User: The target is a PfpI family intracellular protease from Pseudomonadota, possibly just one domain of it.

Target sequence: MQAFDRAGKPIAAVCHGPQLLAAAGVLKGRTCSAYPACAPEVRLSGGHYADIGIDQAHVDGNLVTAPAWPAHPQWLAKFAEVLQQQ

Starting nanobody, numbered sequentially: QVQLQESGGGLVQAGGSLRLSCATSTHLSSNSNMAWFRQAPGKEREFVAVLRWRDGSTDYANSVKNRFTISRDNAKNTVYLQMNSLKPEDTAVYYCAAFKLLGEYILDIEDVNWGQGTQVTVSS

In silico complex, binder last:
Amino acid sequence: MQAFDRAGKPIAAVCHGPQLLAAAGVLKGRTCSAYPACAPEVRLSGGHYADIGIDQAHVDGNLVTAPAWPAHPQWLAKFAEVLQQQ
Amino acid sequence: QVQLQESGGGLVQAGGSLRLSCATSTHLSSNSNMAWFRQAPGKEREFVAVLRWRDGSTDYANSVKNRFTISRDNAKNTVYLQMNSLKPEDTAVYYCAAFKLLGEYILDIEDVNWGQGTQVTVSS
């Protein structure tokens, strides 16, 4: 689980993916989107839930998150952008 | 260790078409995703299109929607990108990528297999 946040290496999570990141303890102090039902888990893990459109993605450093399937295009596009910052 | 080889790039005039191919070294599993990305000179690499191997479903970047089509040939382990109505803005190196989502929802950079890229140049 902590392998996901390896010294700033890019990682993207969509829908329930941030729930897995919350369980791994990597969301503390970070802002992310997720499937709306996962917002309490994001907050309980110390994260800040970004309430963005269903087709949008949010970037927080090396972490790219999105709420659902309609956001896949923007989610992958933002992931590609984060890759270049390495 | 999936190895990817792109082909089909070249020089084309605006309004023209090209078809890119991406051949894989092995059969892809049903939980694989195949995608095209591109990188223009001086710009960041950007998403173009993705195809999910399980059901053949696709998504596209807004800038190419209705002009580009991603497709596959399961028998040849090959993914295609048909690019129509090309514009100078489409000039880039096009990369094929293969990846699986961890737990269906997480993409880690170390899980992405990239091709070497193929140059597409669209002249006005």
């Amino acid at each position: 689980m902590q392998a996901f946040d390896r010294a700033g290496k890019p990682i993207a999570a969509v829908c329930h993916g941030p729930q897995l990141l919350a369980a791994a303890g990597v969301l503390k102090g970070r802002t992310c989107s997720a499937y709306p039902a996962c917002a309490p888990e994001v907050r309980l893990s110390g994260g800040h839930y970004a309430d963005i459109g269903i087709d949008q993605a949010h970037v927080d450093g090396n972490l790219v998150t999105a709420p659902a399937w309609p956001a896949h295009p923007q989610w992958l596009a933002k992931f590609a952008e984060v890759l270049q910052q390495q | 260790q999936v190895q990817l080889q792109e082909s089909g790039g070249g020089l084309v005039q605006a309004g023209g078409s090209l078809r890119l191919s991406c051949a894989t070294s092995t059969h892809l599993s049903s939980n694989s995703n195949m995608a095209w990305f591109r990188q223009a000179p001086g710009k960041e690499r950007e998403f173009v299109a993705v195809l999910r191997w399980r059901d053949g479903s696709t998504d596209y970047a807004n800038s190419v929607k209705n002009r580009f089509t991603i497709s596959r040939d399961n028998a040849k382990n090959t993914v295609y990108l048909q690019m129509n109505s090309l514009k100078p803005e489409d000039t880039a190196v096009y990369y094929c990528a293969a990846f699986k989502l961890l737990g269906e929802y997480i993409l880690d950079i170390e899980d992405v297999n990239w091709g070497q890229g193929t140059q597409v140049t669209v002249s006005s």

Every structure and binding outcome here comes from computation, not experiment.

Does mutating Y to R at position 105 leave less affinity for the target than the starting design has?

Model: Yes, it is predicted to retain less. In the binder's CDR3, Y105 forms a backbone hydrogen bond with target V14 and packs against V14, C15, H16 and G17. The variant has no reliable pose, but flexible, charged arginine may replace that flat ring poorly.

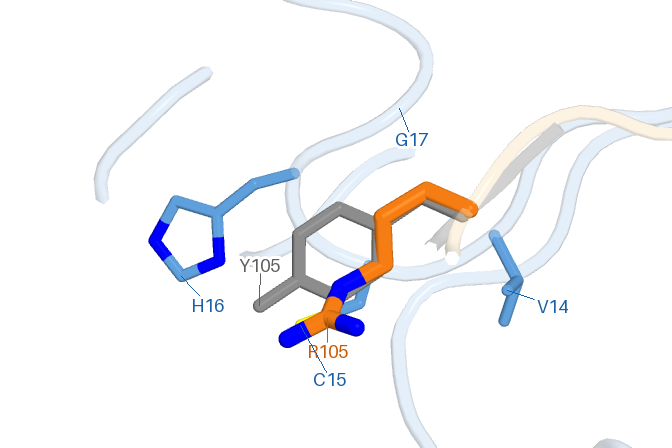
Y to R at position 105 beside target V14, C15, H16 and G17, with the old side chain gray, the new one orange and target residues blue. In every panel, a dashed line is a polar contact in that particular model; the text follows the consensus of the predictions, so the two can differ.

User: Comment on whether Y to I at position 105 favours or disfavours binding.

Model: It disfavours predicted binding. The variant cannot be placed confidently, and the result suggests that hydrophobicity alone cannot replace tyrosine along target V14 to G17.

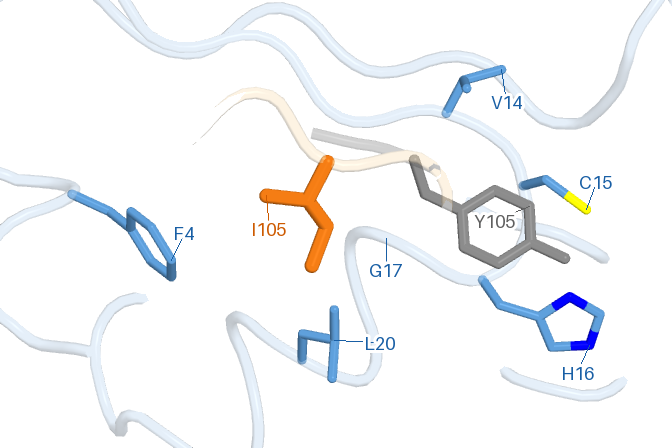
Y to I at position 105, laid onto the earlier pose, near target V14 to G17.

User: What's the verdict on L to I at position 101 with I to H at position 106?

Model: Unfavourable, with weaker predicted binding and an uncertain pose. In CDR3, L101 only grazes target W75, while I106 nestles among target F4, I11, G17, L20 and L21. Polar histidine may suit that greasy patch badly, though the two mutations cannot be separated.

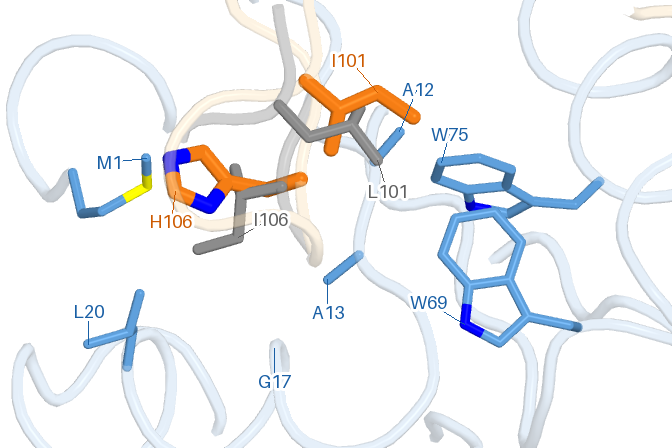
I to H at position 106 and L to I at position 101, with target G17, L20 and W75.

User: Is L to P at position 107 with E to L at position 110 likely to hurt the interaction?

Model: Yes, it is predicted to hurt. Binder L107 makes a backbone hydrogen bond with target A12 and packs against W75 and F79, while binder E110 forms salt bridges with target R6 and K9. No dependable pose emerges. Proline lacks a backbone NH and leucine lacks a charge, so either could be responsible.

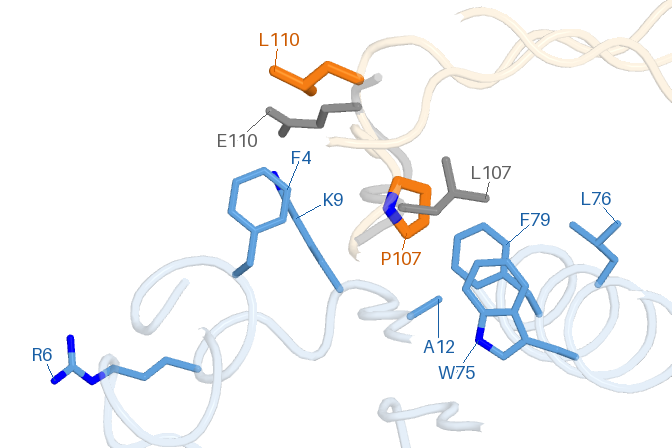
L to P at position 107 and E to L at position 110, with target R6, K9, A12, W75 and F79.

User: Does the variant with I to L at position 106 retain less affinity?

Model: Yes, less is predicted, so the start remains the working design. Leucine is about as large and greasy as isoleucine, yet it yields no clear pose. The patch around target L20 and L21 may be sensitive to shape.

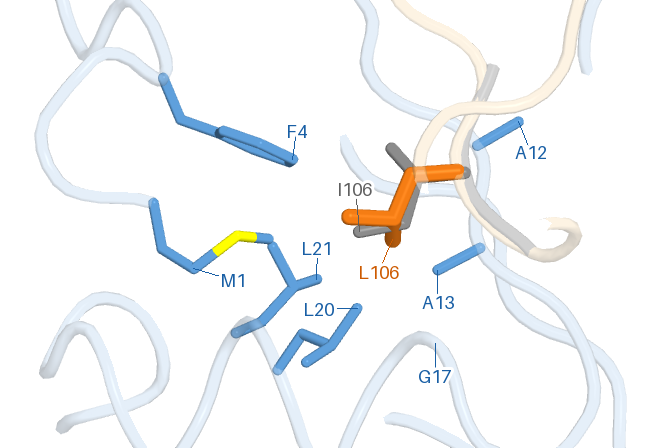
I to L at position 106, with target F4, G17, L20 and L21.

User: Comment on how V to F at position 50 with I to F at position 106 affects binding.

Model: The pair favours predicted binding and becomes the working design. In CDR2, F50 keeps valine's contact with target L76 and adds H72. F106 trades target F4 for A13 while keeping I11, G17, L20 and L21. Binder F99 also picks up target L76.

There are losses too: binder F47 leaves target L76, binder L102 leaves target F4, and binder I109 loses its backbone hydrogen bond with target P10. The larger rings plausibly fill the interface better, but this round cannot divide the credit.

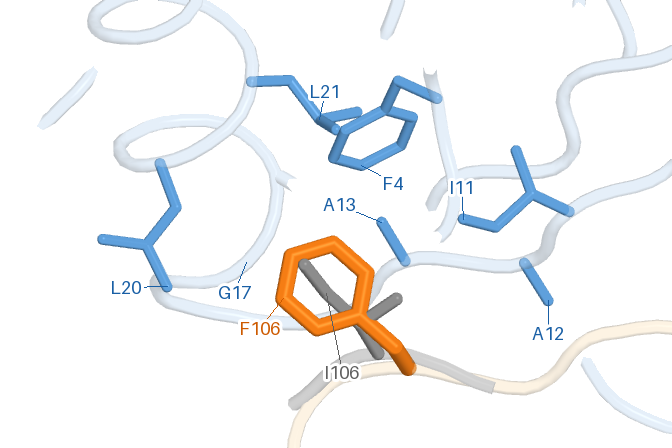
I to F at position 106, with target I11, A13, G17, L20 and L21.

User: What's the verdict on L to V at position 101?

Model: Unfavourable, with weaker predicted binding. In the working design, binder L101 packs against target W75, and valine does too, so the contacts leave the drop unexplained.

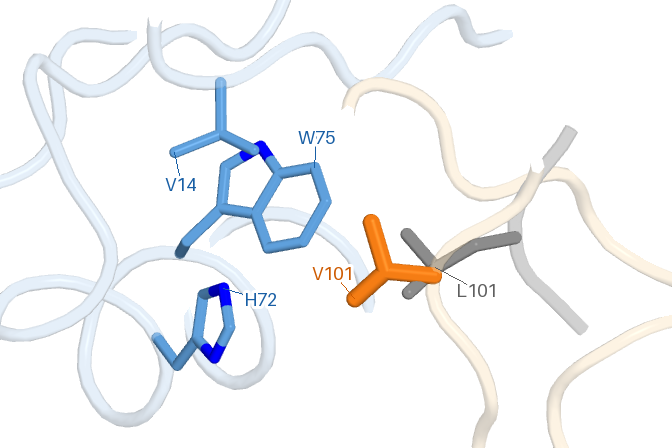
L to V at position 101, with target V14, H72 and W75.

User: Is F to I at position 50 with L to V at position 107 likely to hurt?

Model: Yes, it is expected to hurt badly, and the pose becomes uncertain. Binder F50 lies against target H72 and L76, and binder L107 against target A12, W75 and F79. Both replacements are smaller and branch near the backbone, so either may leave a gap.

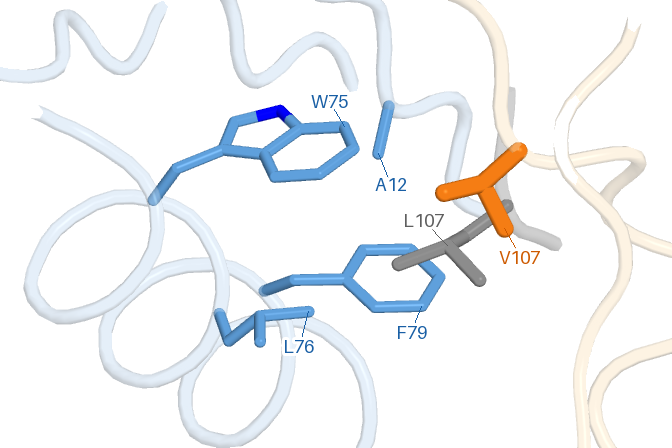
L to V at position 107, with target A12, W75, L76 and F79.

User: Does D to K at position 108 leave less affinity than the working design has?

Model: No, it is predicted to hold more, and K108 is carried forward. Aspartate at this CDR3 position paired with target R6 at the start, but now only brushes target P10 and F79, as does lysine. Framework R45 gains a hydrogen bond to target Q84, involving the backbone. The local contacts do not explain why reversing the charge helps.

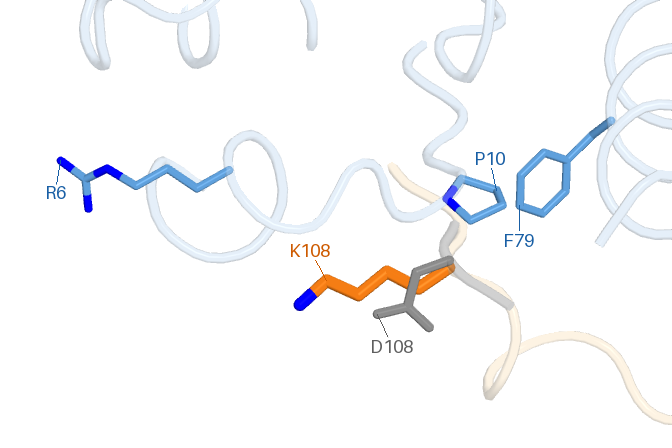
D to K at position 108, with target R6, P10 and F79.

User: Comment on whether I to F at position 109 favours or disfavours binding.

Model: It strongly disfavours predicted binding. In CDR3, I109 rests against L83 on a target helix. With phenylalanine there is no trustworthy pose, perhaps because a rigid ring is too bulky here.

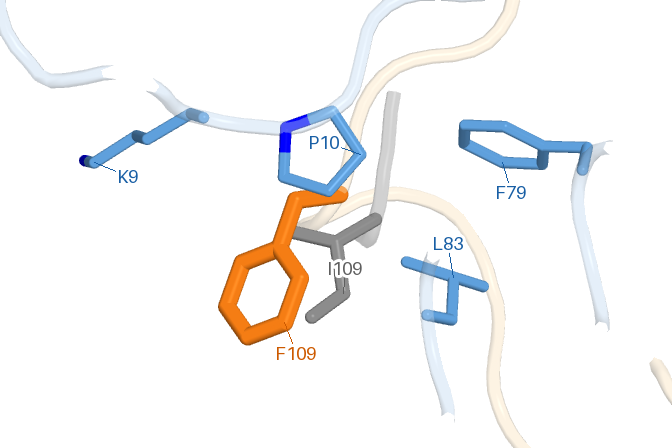
I to F at position 109, with target P10, F79 and L83.

User: What's the verdict on L to I at position 101 with F to M at position 106?

Model: Unfavourable, with weaker predicted binding. Binder I101 keeps target W75 and adds H72, and binder Y105 picks up packing against target V14. However, F106 covers target M1, I11, A13, G17, L20 and L21, and methionine misses I11 and L20. That loss may outweigh the gains, though either mutation could contribute.

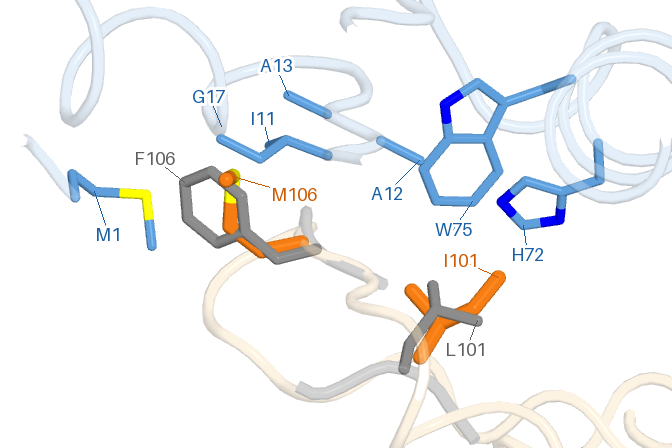
F to M at position 106 and L to I at position 101, with target I11, A13, H72 and W75.

User: Is F to Y at position 99 likely to hurt the interaction?

Model: Yes, a large loss is predicted. In CDR3, F99 packs against target L76. Tyrosine adds only a hydroxyl, yet the variant cannot be placed reliably. That polar group may be crowded or buried without a partner.

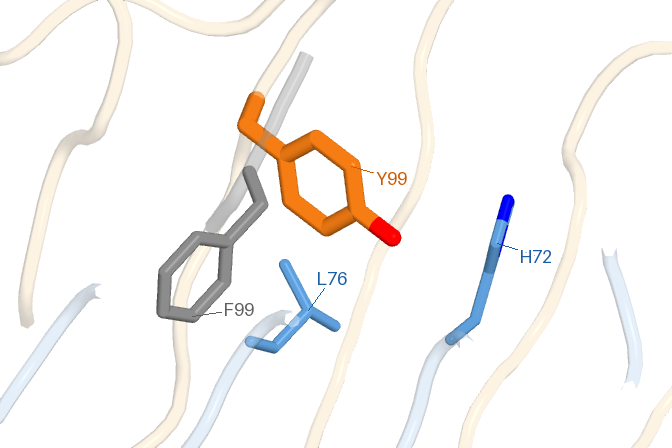
F to Y at position 99, with target H72 and L76.

User: Does the variant with L to H at position 107 retain less affinity?

Model: Yes, far less is predicted, with no convincing pose. Binder L107 bonds to the backbone of target A12 and sets its side chain against W75 and F79. Histidine could in principle keep that bond, so its polarity or shape is the likelier problem.

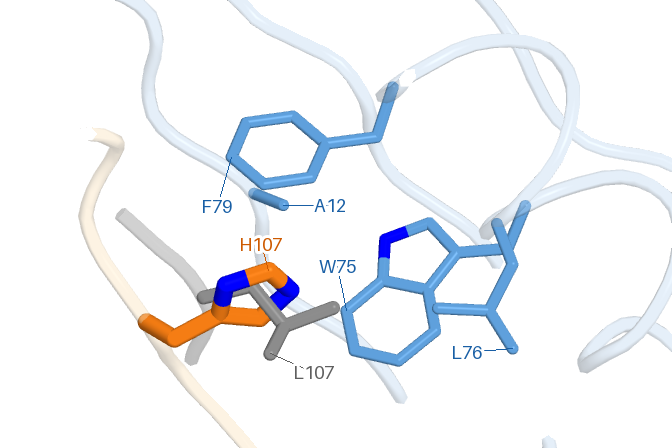
L to H at position 107, with target A12, W75 and F79.

User: Comment on whether F to V at position 50 favours or disfavours binding.

Model: It strongly disfavours predicted binding and leaves the pose in doubt. Binder F50 now spans target H72, P73 and L76, whereas the original valine reached only L76. This lone reversal shows that the working design depends on F50, probably for the reach of its ring.

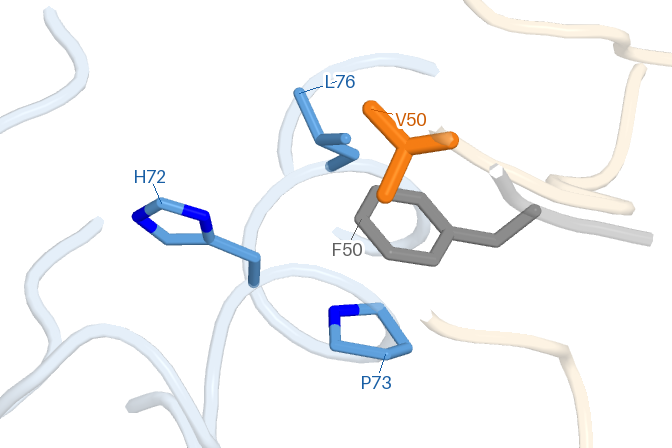
F to V at position 50, with target H72, P73 and L76.

User: What's the verdict on F to M at position 106 alone?

Model: Unfavourable, with weaker predicted binding. Methionine keeps target M1, A13 and G17 but gives up I11, L20 and L21. A slender chain seems to cover this hydrophobic patch less fully than a broad ring.

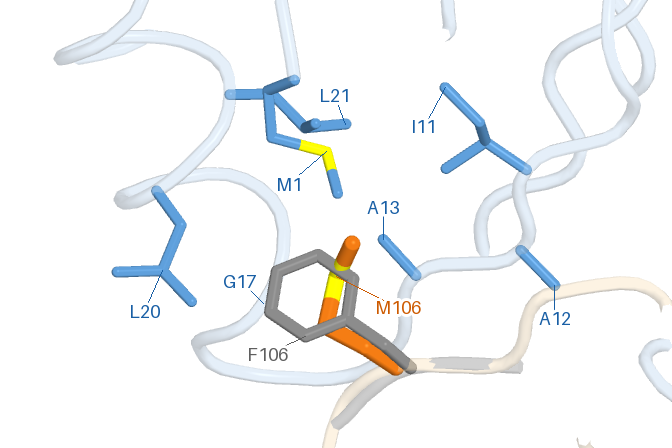
F to M at position 106, with target M1, I11, A13, G17, L20 and L21.

User: Is N to L at position 33 likely to hurt the interaction?

Model: No, it is predicted to help greatly, and it joins the working design. In CDR1, N33 touches target L76, and leucine keeps that contact while adding H72. Framework F37 and F47 also gain target L76, and binder L107 gains packing against target A12. Replacing a polar amide with a hydrocarbon probably completes a hydrophobic cluster around L76.

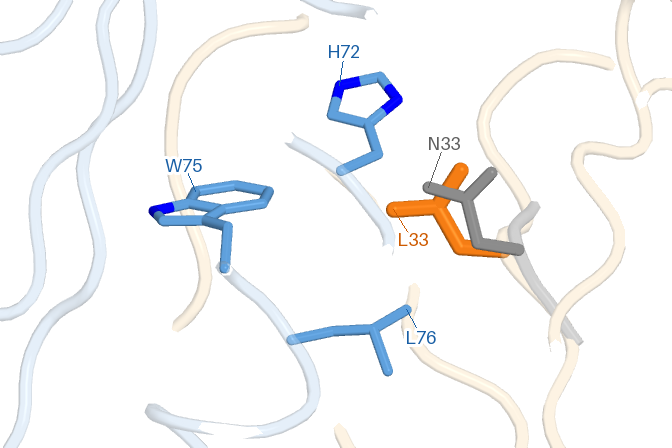
N to L at position 33, with target H72, W75 and L76.

User: On this working design, does Y to R at position 105 leave less affinity?

Model: Yes, less is predicted, so tyrosine stays. Arginine keeps the backbone hydrogen bond with target V14 and the packing against H16 and G17, but loses C15. The ring therefore seems to contribute something beyond the backbone pairing.

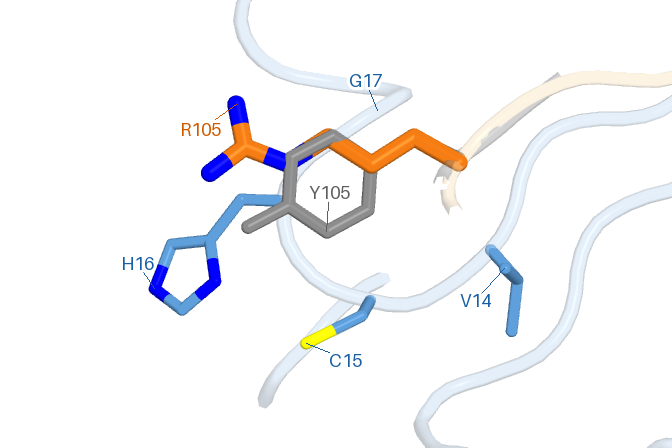
Y to R at position 105, with target V14, C15, H16 and G17.

User: Which design is best overall, and what does this target want from a binder?

Model: The best carries N to L at position 33, V to F at position 50, I to F at position 106 and D to K at position 108. It has a confidently modelled interface and far better predicted binding than the start.

Final sequence: QVQLQESGGGLVQAGGSLRLSCATSTHLSSNSLMAWFRQAPGKEREFVAFLRWRDGSTDYANSVKNRFTISRDNAKNTVYLQMNSLKPEDTAVYYCAAFKLLGEYFLKIEDVNWGQGTQVTVSS

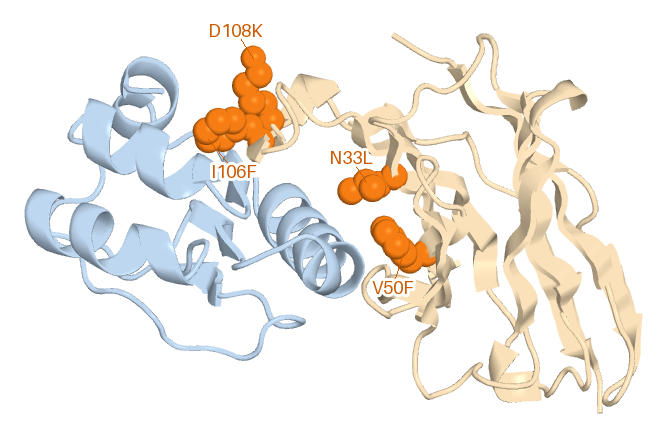
The whole final complex, with the target pale blue, the binder pale orange and the mutated side chains as orange spheres.

The predictions favour hydrophobic cover on two parts of the target. Around the helical stretch containing target H72 and L76, they favour leucine at binder position 33 and phenylalanine at 50 and 99, supported by framework F37 and F47.

Along the target strand containing A12 and V14, they favour a CDR3 that pairs through the backbone of Y105 and L107. Tyrosine at 105 covers target C15 to G17, phenylalanine at 106 fills the patch by target I11, L20 and L21, and leucine at 107 meets target W75 and F79. Nearby, leucine suits binder position 101, isoleucine suits 109, and lysine is preferred to aspartate at 108 for unclear reasons.

The predictions argue against polar groups at binder positions 99 and 107, smaller side chains at 50 and 101, arginine or isoleucine at 105, methionine or leucine at 106, and phenylalanine at 109. Hydrophobicity appears to help only where the shape also fits.